# Nanobody substitutions against a bacterial ester cyclase

The surface this nanobody covered on a bacterial ester cyclase was a patch of β-strands and an adjoining loop, with helices at its margins. It offered mostly small or polar side chains, along with backbone groups available for hydrogen bonding.

Target sequence: MMETMTENKAVVRRFNEEVIAEGNLESFKELMDEQFINRSAPEGMDNGPAGMIYFFNEILRPAMPDIHVTIHQQVAEGDLVTTRKTISGTQTGALLGIPATGRAVNIDVIDIVRVKDGKYFEHWGITSLPEVLSQLQN

Starting nanobody: QVQLQESGGGLVQAGGSLRLSCTTSGFTSSILILSWFRQAPGEEREFVGRIGIEDGSTRYADSVKGRFTISRDNAKNTFYLQMNSLKTEDTAVYYCAANDIEDYEQYWGQGTQVTVSS

Predicted complex (target, then binder):
Amino acid sequence: MMETMTENKAVVRRFNEEVIAEGNLESFKELMDEQFINRSAPEGMDNGPAGMIYFFNEILRPAMPDIHVTIHQQVAEGDLVTTRKTISGTQTGALLGIPATGRAVNIDVIDIVRVKDGKYFEHWGITSLPEVLSQLQN
Amino acid sequence: QVQLQESGGGLVQAGGSLRLSCTTSGFTSSILILSWFRQAPGEEREFVGRIGIEDGSTRYADSVKGRFTISRDNAKNTFYLQMNSLKTEDTAVYYCAANDIEDYEQYWGQGTQVTVSS
């Protein structure tokens, strides 16, 4: 029980460091269940593995290639891991229609991942991305 | 107040080496990453590489991987970009930059020119 929750936290930590920050596609394949569903995917975006990796690899990281993830806390219960984190970088590329500003991007995130057999299976999340986009336009 | 200043730019022949410095002052514990960018005339800024301040981890753009190395001199709050096997396409103004994750401020240096001649 405690070992499984510790292992599940490590899966989520690896995903944030190796996939989100570093863009490691081999880690993505290892850590992602083919049946994964993002319950918080934006309307019109693929809610499976392809939508999640597209967002990070084609939208976010090109806009801030020095991307970094700071994990503030993680809490595990059963097969769920809740993470409070900040995704940070320098906006040197276009981000969702906003031309590069050279400004800091700091996106606060709280998300919940259901981990199954060491892989991402289900995801819910809330982010400050809308507020960040609004600030970049001003 | 946070300040960044690049130095060490200049003219170098292709195949040569150059070391840039980024001298820092006023860094707080909430500045976790030091980044290098470059910009050629008429181009957008291009990511070069970055270093994690606490753990020393590095990541580089594919165009410079294996040729450029970022390091830190802890005693002097100075970060280095060692550029080896330089190519004419490395010609640019090089900038260091930092992001404070608590106050959301972005800090840029003034830039230093690197010119690689054939």
């Amino acid at each position: 029980m405690m070992e499984t929750m510790t292992e599940n936290k490590a899966v989520v930590r690896r995903f944030n460091e190796e996939v989100i920050a570093e863009g490691n596609l081999e880690s993505f394949k290892e850590l992602m269940d083919e049946q994964f569903i993002n319950r918080s995917a934006p309307e019109g975006m693929d809610n499976g593995p392809a939508g999640m990796i597209y967002f990070f690899n084609e939208i976010l990281r090109p806009a801030m290639p020095d991307i970094h993830v700071t994990i503030h806390q993680q809490v595990a219960e059963g097969d769920l891991v809740t993470t409070r984190k900040t995704i940070s970088g320098t906006q040197t590329g276009a981000l969702l229609g906003i031309p590069a500003t050279g400004r800091a991007v700091n996106i606060d995130v709280i998300d919940i991942v259901r981990v199954k057999d060491g892989k991402y299976f289900e995801h819910w999340g809330i982010t400050s991305l809308p507020e960040v986009l609004s600030q970049l336009q001003n | 107040q946070v300040q960044l200043q690049e130095s060490g730019g200049g003219l170098v022949q292709a195949g040569g080496s150059l070391r840039l410095s980024c001298t820092t002052s006023g860094f707080t514990s909430s500045i976790l990453i030091l980044s290098w960018f470059r910009q050629a005339p008429g181009e957008e800024r291009e990511f070069v590489g970055r270093i994690g301040i606490e753990d020393g981890s590095t990541r580089y753009a594919d165009s410079v991987k294996g040729r450029f190395t970022i390091s830190r001199d802890n005693a002097k709050n100075t970060f280095y970009l060692q550029m080896n096997s330089l190519k004419t396409e490395d010609t640019a103004v090089y900038y260091c930059a930092a992001n404070d994750i608590e106050d959301y401020e972005q800090y840029w240096g003034q830039g230093t020119q690197v010119t690689v001649s054939s």

All structures and binding effects here were computed rather than measured, so they may be mistaken. Numbering runs sequentially along each chain and follows no antibody scheme. Each design was built from the best design so far and compared with it, and every substitution was in the binder.

## CDR1, CDR3 and the target's strands

The first design combined I33→H in CDR1 with I101→S in CDR3. The two isoleucines had rested against target H68 and T70, respectively. By the score, the pair was far inferior to the start. No reliable binding pose emerged. Losing two nonpolar contacts may have been responsible, but neither substitution was tested alone.

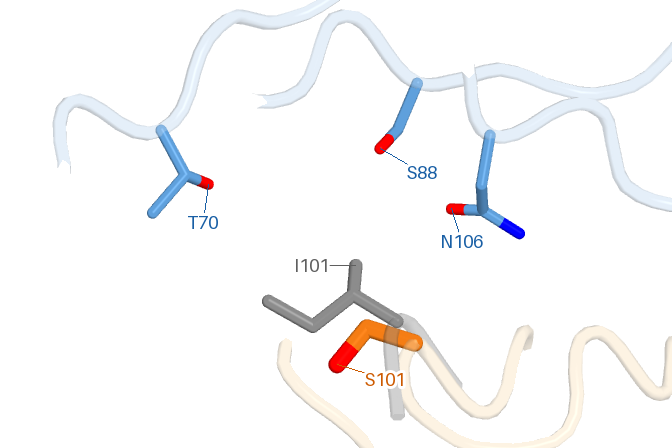
I101→S near target T70, S88 and N106, with the old side chain in gray, the new one in orange and target residues in blue. Only one of the repeated predictions is pictured each time, with dashes for its possible hydrogen bonds; a bond that most other predictions lack is treated as absent in the text.

N99→V changed a CDR3 asparagine that hydrogen-bonded to the backbone of target G89 and touched target A104. This design was far inferior and could not be placed with confidence. Valine's side chain cannot form hydrogen bonds, so losing the link to the backbone probably contributed.

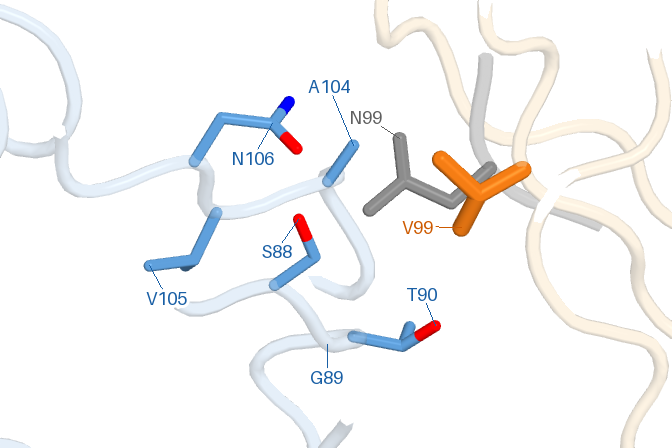
N99→V beside target S88, G89, T90 and A104.

## CDR2 and the neighbouring loops

R59→F came with N99→D. In CDR2, R59 had contacted target E22 and bonded to the backbone of target P65 and I67, while N99 held target G89. The result was far inferior by the score, and its pose was uncertain. Phenylalanine lacks arginine's hydrogen-bond donors and aspartate lacks asparagine's, so both attachments may have suffered.

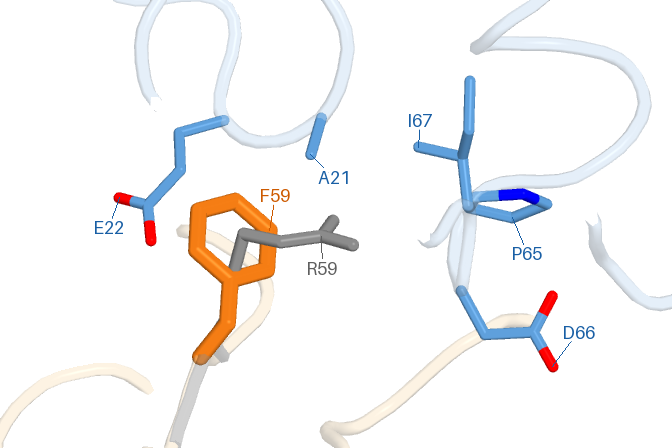
R59→F, laid onto the earlier design's pose, near target E22, P65 and I67.

Next came I33→M and Y104→F. I33 had touched target H68, and the binder's Y104 had lain against target N106 while hydrogen-bonding to target D108. The design proved far inferior. M33 reached target D66, H68, S88 and G89, and F104 met target V132 and Q135. Binder R50 gained contact with target H68 and bonds to the target backbone at D66 and I67, while binder R59 lost its bond to I67. Removing the tyrosine hydroxyl may have mattered, but these contacts did not clearly explain so large a drop.

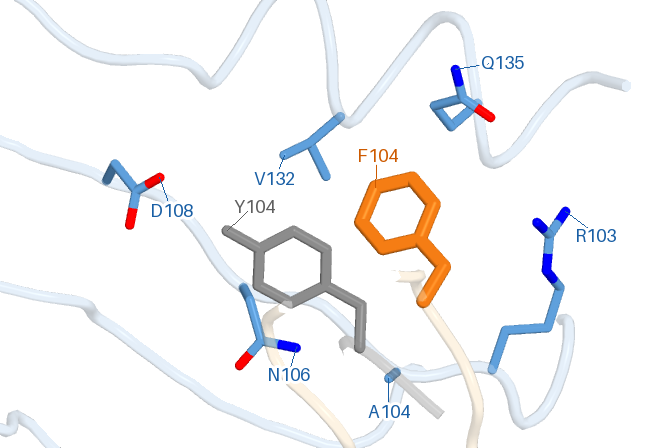
Y104→F among target N106, D108, V132 and Q135.

L32→Y put an aromatic ring in place of a CDR1 leucine that leaned on target T70. It was far inferior to the start by the score. With no dependable pose to inspect, the cause remained unclear.

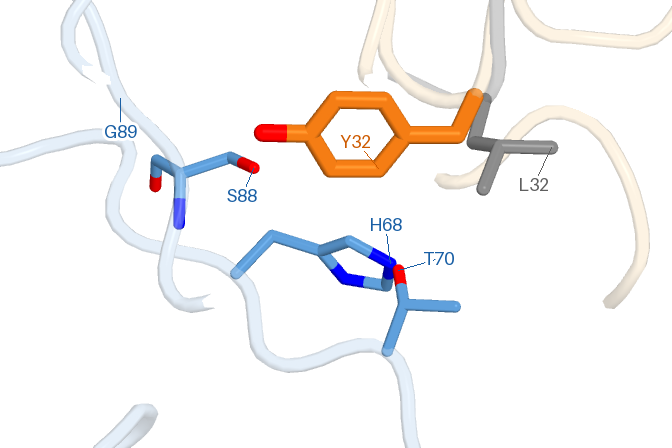
L32→Y, overlaid on the earlier pose, near target H68 and T70.

R50→H shortened the CDR2 arginine lying against target D66. A far inferior design resulted, with no settled placement. Histidine is mostly uncharged at neutral pH and has less reach, which plausibly made it a poorer partner for the aspartate.

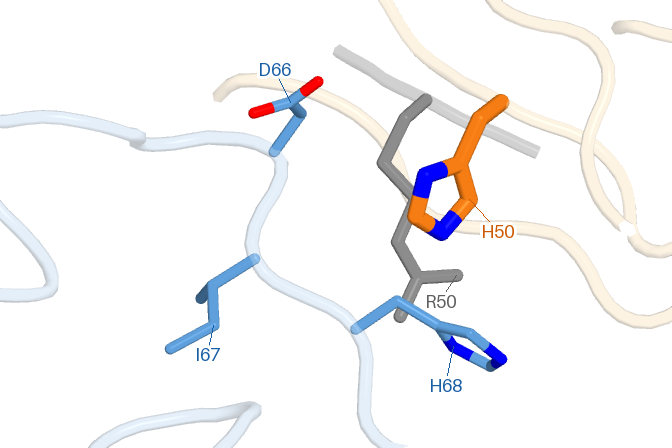
R50→H beside target D66, I67 and H68.

R50→K was paired with I101→Y, replacing side chains that touched target D66 and T70, respectively. By the score this was far inferior, and the complex could not be modelled reliably. Keeping the positive charge was not sufficient here, although the bulky tyrosine could equally have caused the trouble.

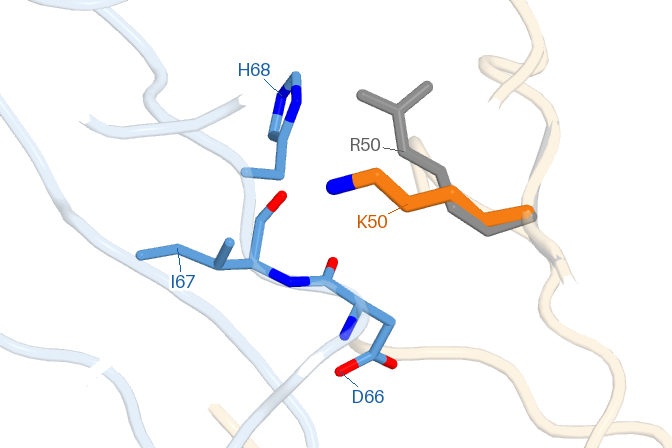
R50→K, superimposed on the earlier pose, with target D66, I67 and H68.

## Around target G89 and A104

G56→D and N99→F were made together. G56 in CDR2 had no steady target contact, whereas N99 met target G89 and A104. The combination was far inferior and gave no trustworthy pose. A phenyl ring may have crowded the asparagine's site, and replacing glycine could have restricted the CDR2 backbone.

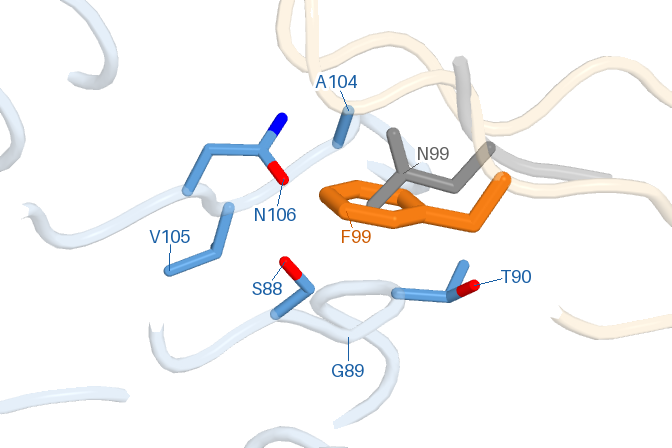
N99→F, laid onto the earlier pose, near target G89, A104 and N106.

N99→T and Q106→L changed two CDR3 amides. N99 had bonded to target G89, and Q106 had bonded to target T90 while touching target T90, R103 and A104. This design came out far inferior by the score. Its placement was unresolved, but threonine, though polar, may have been too short to reproduce the asparagine's bond.

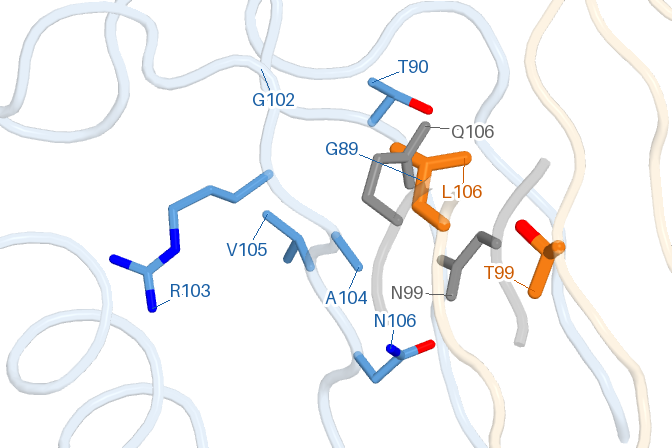
Q106→L and N99→T, overlaid on the earlier pose, near target G89, T90, R103 and A104.

Another design joined S35→T to N99→I. S35 in CDR1 had touched and hydrogen-bonded to target D66, and N99 had supplied the bond to target G89. It was inferior, though by less than the preceding designs. T35 kept the serine's contacts, while I99 sat against target G89 and A104 without a hydrogen bond. Binder I33 gained target S88, binder R50 bonded to the target backbone at D66 and I67, and binder F37 lost touch with D66. The additions apparently did not make up for the losses.

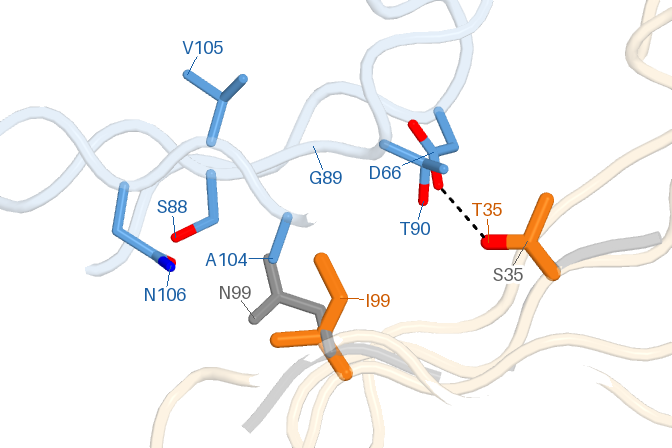
N99→I and S35→T with target D66, G89 and A104.

N99→L and Q106→M replaced the amides bonded to target G89 and T90 with nonpolar side chains. The pair was far inferior by the score, and no convincing pose was found. Covering polar target groups without giving them hydrogen-bond partners was one possible cost.

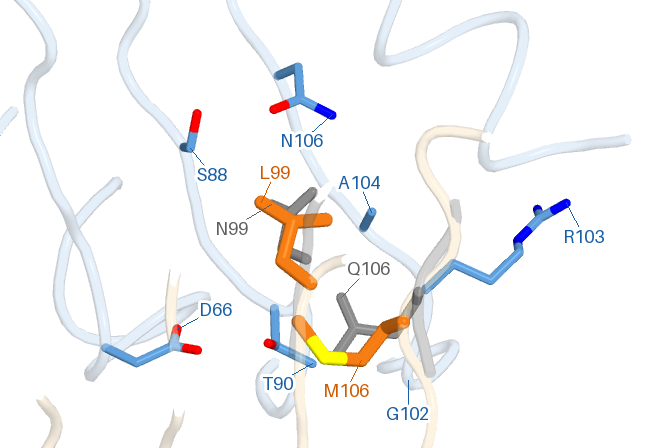
Q106→M and N99→L near target T90, R103 and A104.

I33→S was tried with E105→V. I33 had rested on target H68, while E105 in CDR3 only grazed target A104. The outcome was far inferior, with an uncertain binding arrangement. Serine offered less surface to the histidine and valine removed a charge, and either could have contributed.

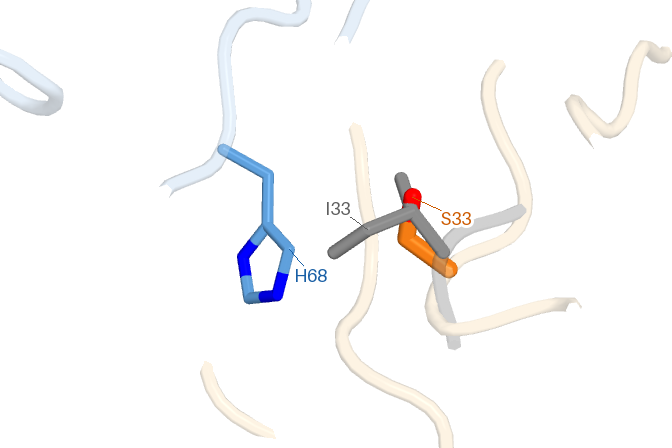
I33→S, superimposed on the earlier pose, beside target H68.

N99→H, on its own, exchanged the amide at target G89 and A104 for a polar ring. By the score it was far inferior. Yet H99 kept the G89 bond, added bonds to target N106 and the backbone of target V105, and touched target S88, G89, A104 and N106. Binder R50 also bonded to target H68. The contacts did not explain the result, a reminder that a busier interface need not be a better one.

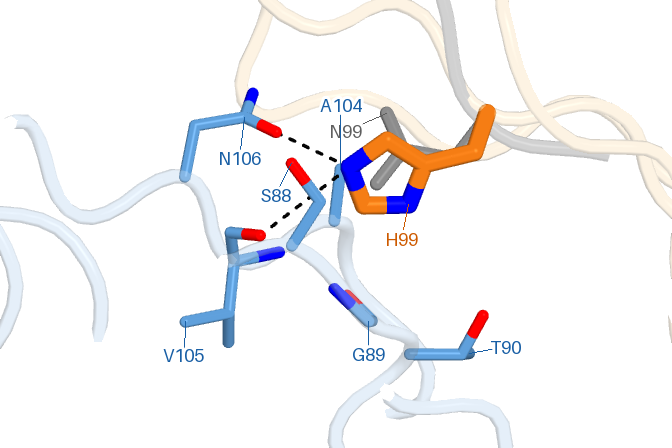
N99→H among target S88, G89, A104, V105 and N106.

N99→L then appeared with I101→E, altering the residues that bonded to target G89 and touched target T70. This design was far inferior and lacked a reliable pose, so the start remained the best design so far. The missing amide and the cost of partly burying a charge were both plausible causes.

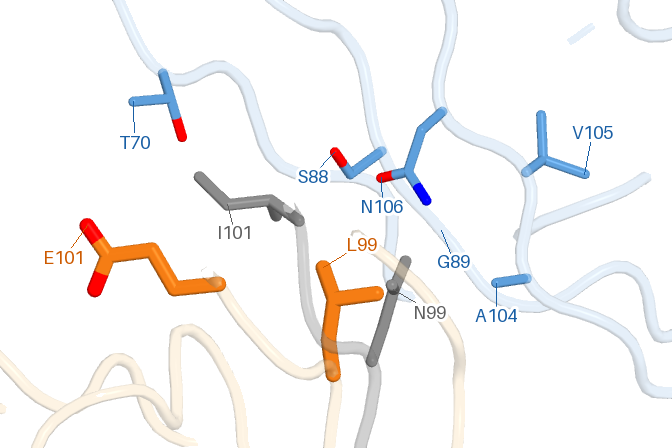
N99→L and I101→E, laid onto the earlier pose, near target T70, G89 and A104.

## The flanks of the strand patch

Y104→N put a small amide in place of the tyrosine that contacted target N106 and bonded to target D108. The design was superior by the score, and the substitution was carried forward. Binder N104 hydrogen-bonded to target N106 and Q135. Binder R50 gained contact with target H68 and took over from binder R59 in bonding to the backbone of target I67. A similar shift had accompanied the F104 design, so the likelier explanation was that a smaller side chain suited position 104.

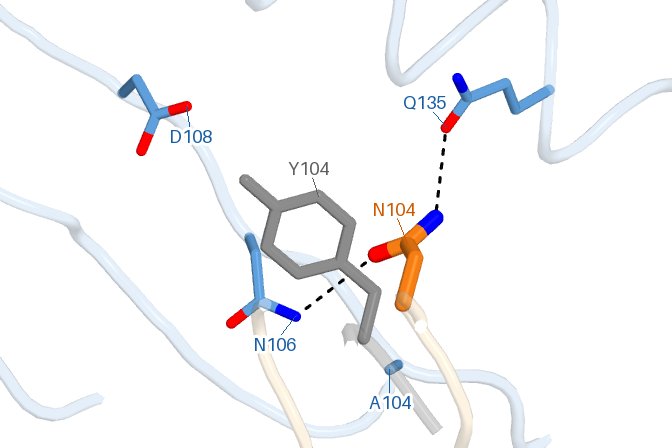
Y104→N with target A104, N106, D108 and Q135.

On that background, L32→Y was combined with Q106→A. L32 had touched target T70, and Q106 had bonded to target T90 while lying against it and target R103 and A104. This pair was superior and became the best design so far. Y32 spanned target T70 and H72, A106 kept contact with target R103 and A104, and the binder's framework W108 gained target T92. Since L32→Y alone had been far inferior, its effect seemed to depend on context. Smaller residues at binder positions 104 and 106 may have let the nanobody settle differently.

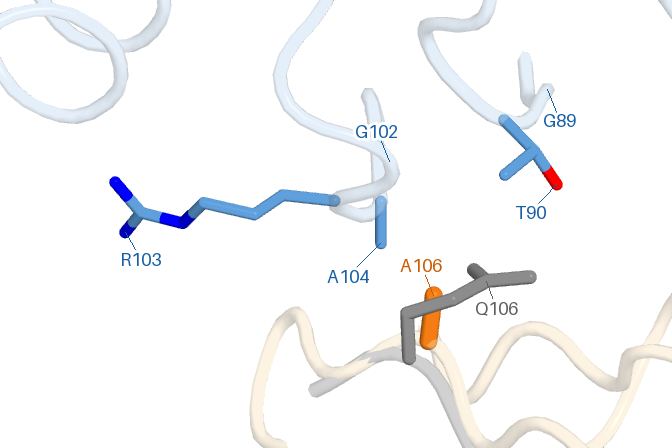
Q106→A beside target T90, G102, R103 and A104.

## The target's D66 loop and N106 strand

R50→S came with D100→V. By then R50 touched target D66 and H68 and bonded to the backbone of target D66 and I67, while the backbone of binder D100 bonded to target N106. The design was far inferior by the score and was set aside. S50 and V100 only brushed target D66 and N106, respectively. Binder R59 regained its bond to target I67 and binder D103 bonded to target N106, but binder Y32, F37 and N99 lost links to target H72, T90 and N106, respectively. Losing arginine's hold on the loop was a likely cause, consistent with the other R50 variants, though V100 may have shared the blame.

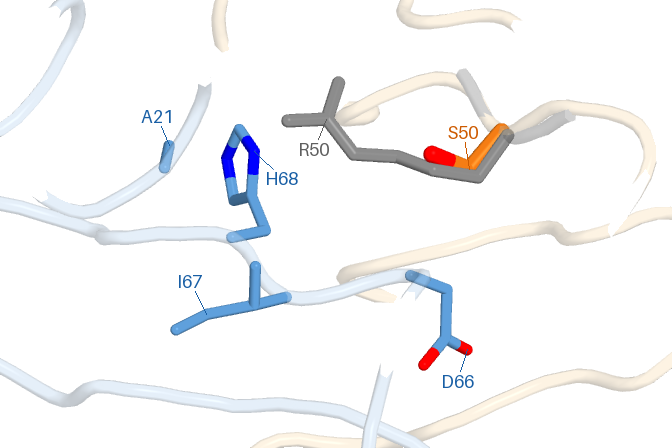
R50→S near target A21, D66, I67 and H68.

Y32→K and N104→V replaced the ring lying across target T70 and H72 and the amide bonded to target N106. By the score this was superior to the best design so far, and both were kept. K32 made only glancing contact with target H68 and T70, while V104 formed a backbone-to-backbone hydrogen bond with target A104. The backbone of binder D103 bonded to target N106, and binder I101 reached target T86. Binder R59 traded target E22 for R61, and binder A106 lost target A104. Valine favours an extended backbone and may have helped CDR3 align with the target strand, although its effect was not isolated.

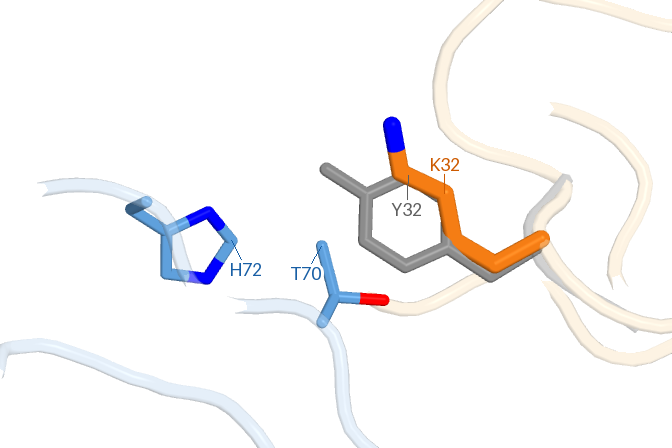
Y32→K beside target T70 and H72.

## The whole interface

The best design overall carried L32→K, Y104→V and Q106→A relative to the start. It was far superior to the start by the score, and its interface was predicted with confidence.

Final nanobody: QVQLQESGGGLVQAGGSLRLSCTTSGFTSSIKILSWFRQAPGEEREFVGRIGIEDGSTRYADSVKGRFTISRDNAKNTFYLQMNSLKTEDTAVYYCAANDIEDVEAYWGQGTQVTVSS

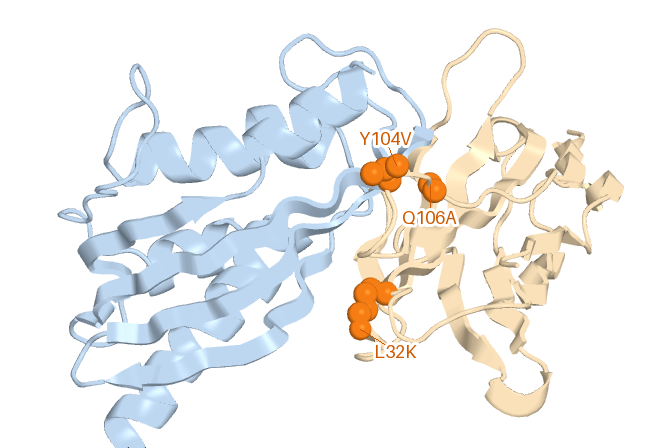
The final complex, with the target in pale blue, the binder in pale orange and side chains that differ from the start as orange spheres.

The predictions favoured a binder that held the target's D66 loop with a long, hydrogen-bonding arginine at position 50, supported by a small hydroxyl at 35, R59, and the framework aromatics F37 and F47. Along the target's strands, they favoured binder N99 bonded to the backbone of target G89, nonpolar I33 and I101, and W108 against target T90 and T92. The evidence was firmest for R50 and N99, where single substitutions were tested. The framework aromatics were never varied, and the other four changed only in pairs.

There was more freedom at binder positions 104 and 106. The predictions preferred a compact asparagine or valine to an aromatic at 104 and accepted alanine at 106, with the CDR3 backbone bonding to target A104 and N106. Position 32 depended on context and made little contact in the end. For predicted binding, the things to avoid were replacing R50, making the two isoleucines polar, and exchanging N99, for which every alternative tried gave an inferior design, even one that added hydrogen bonds.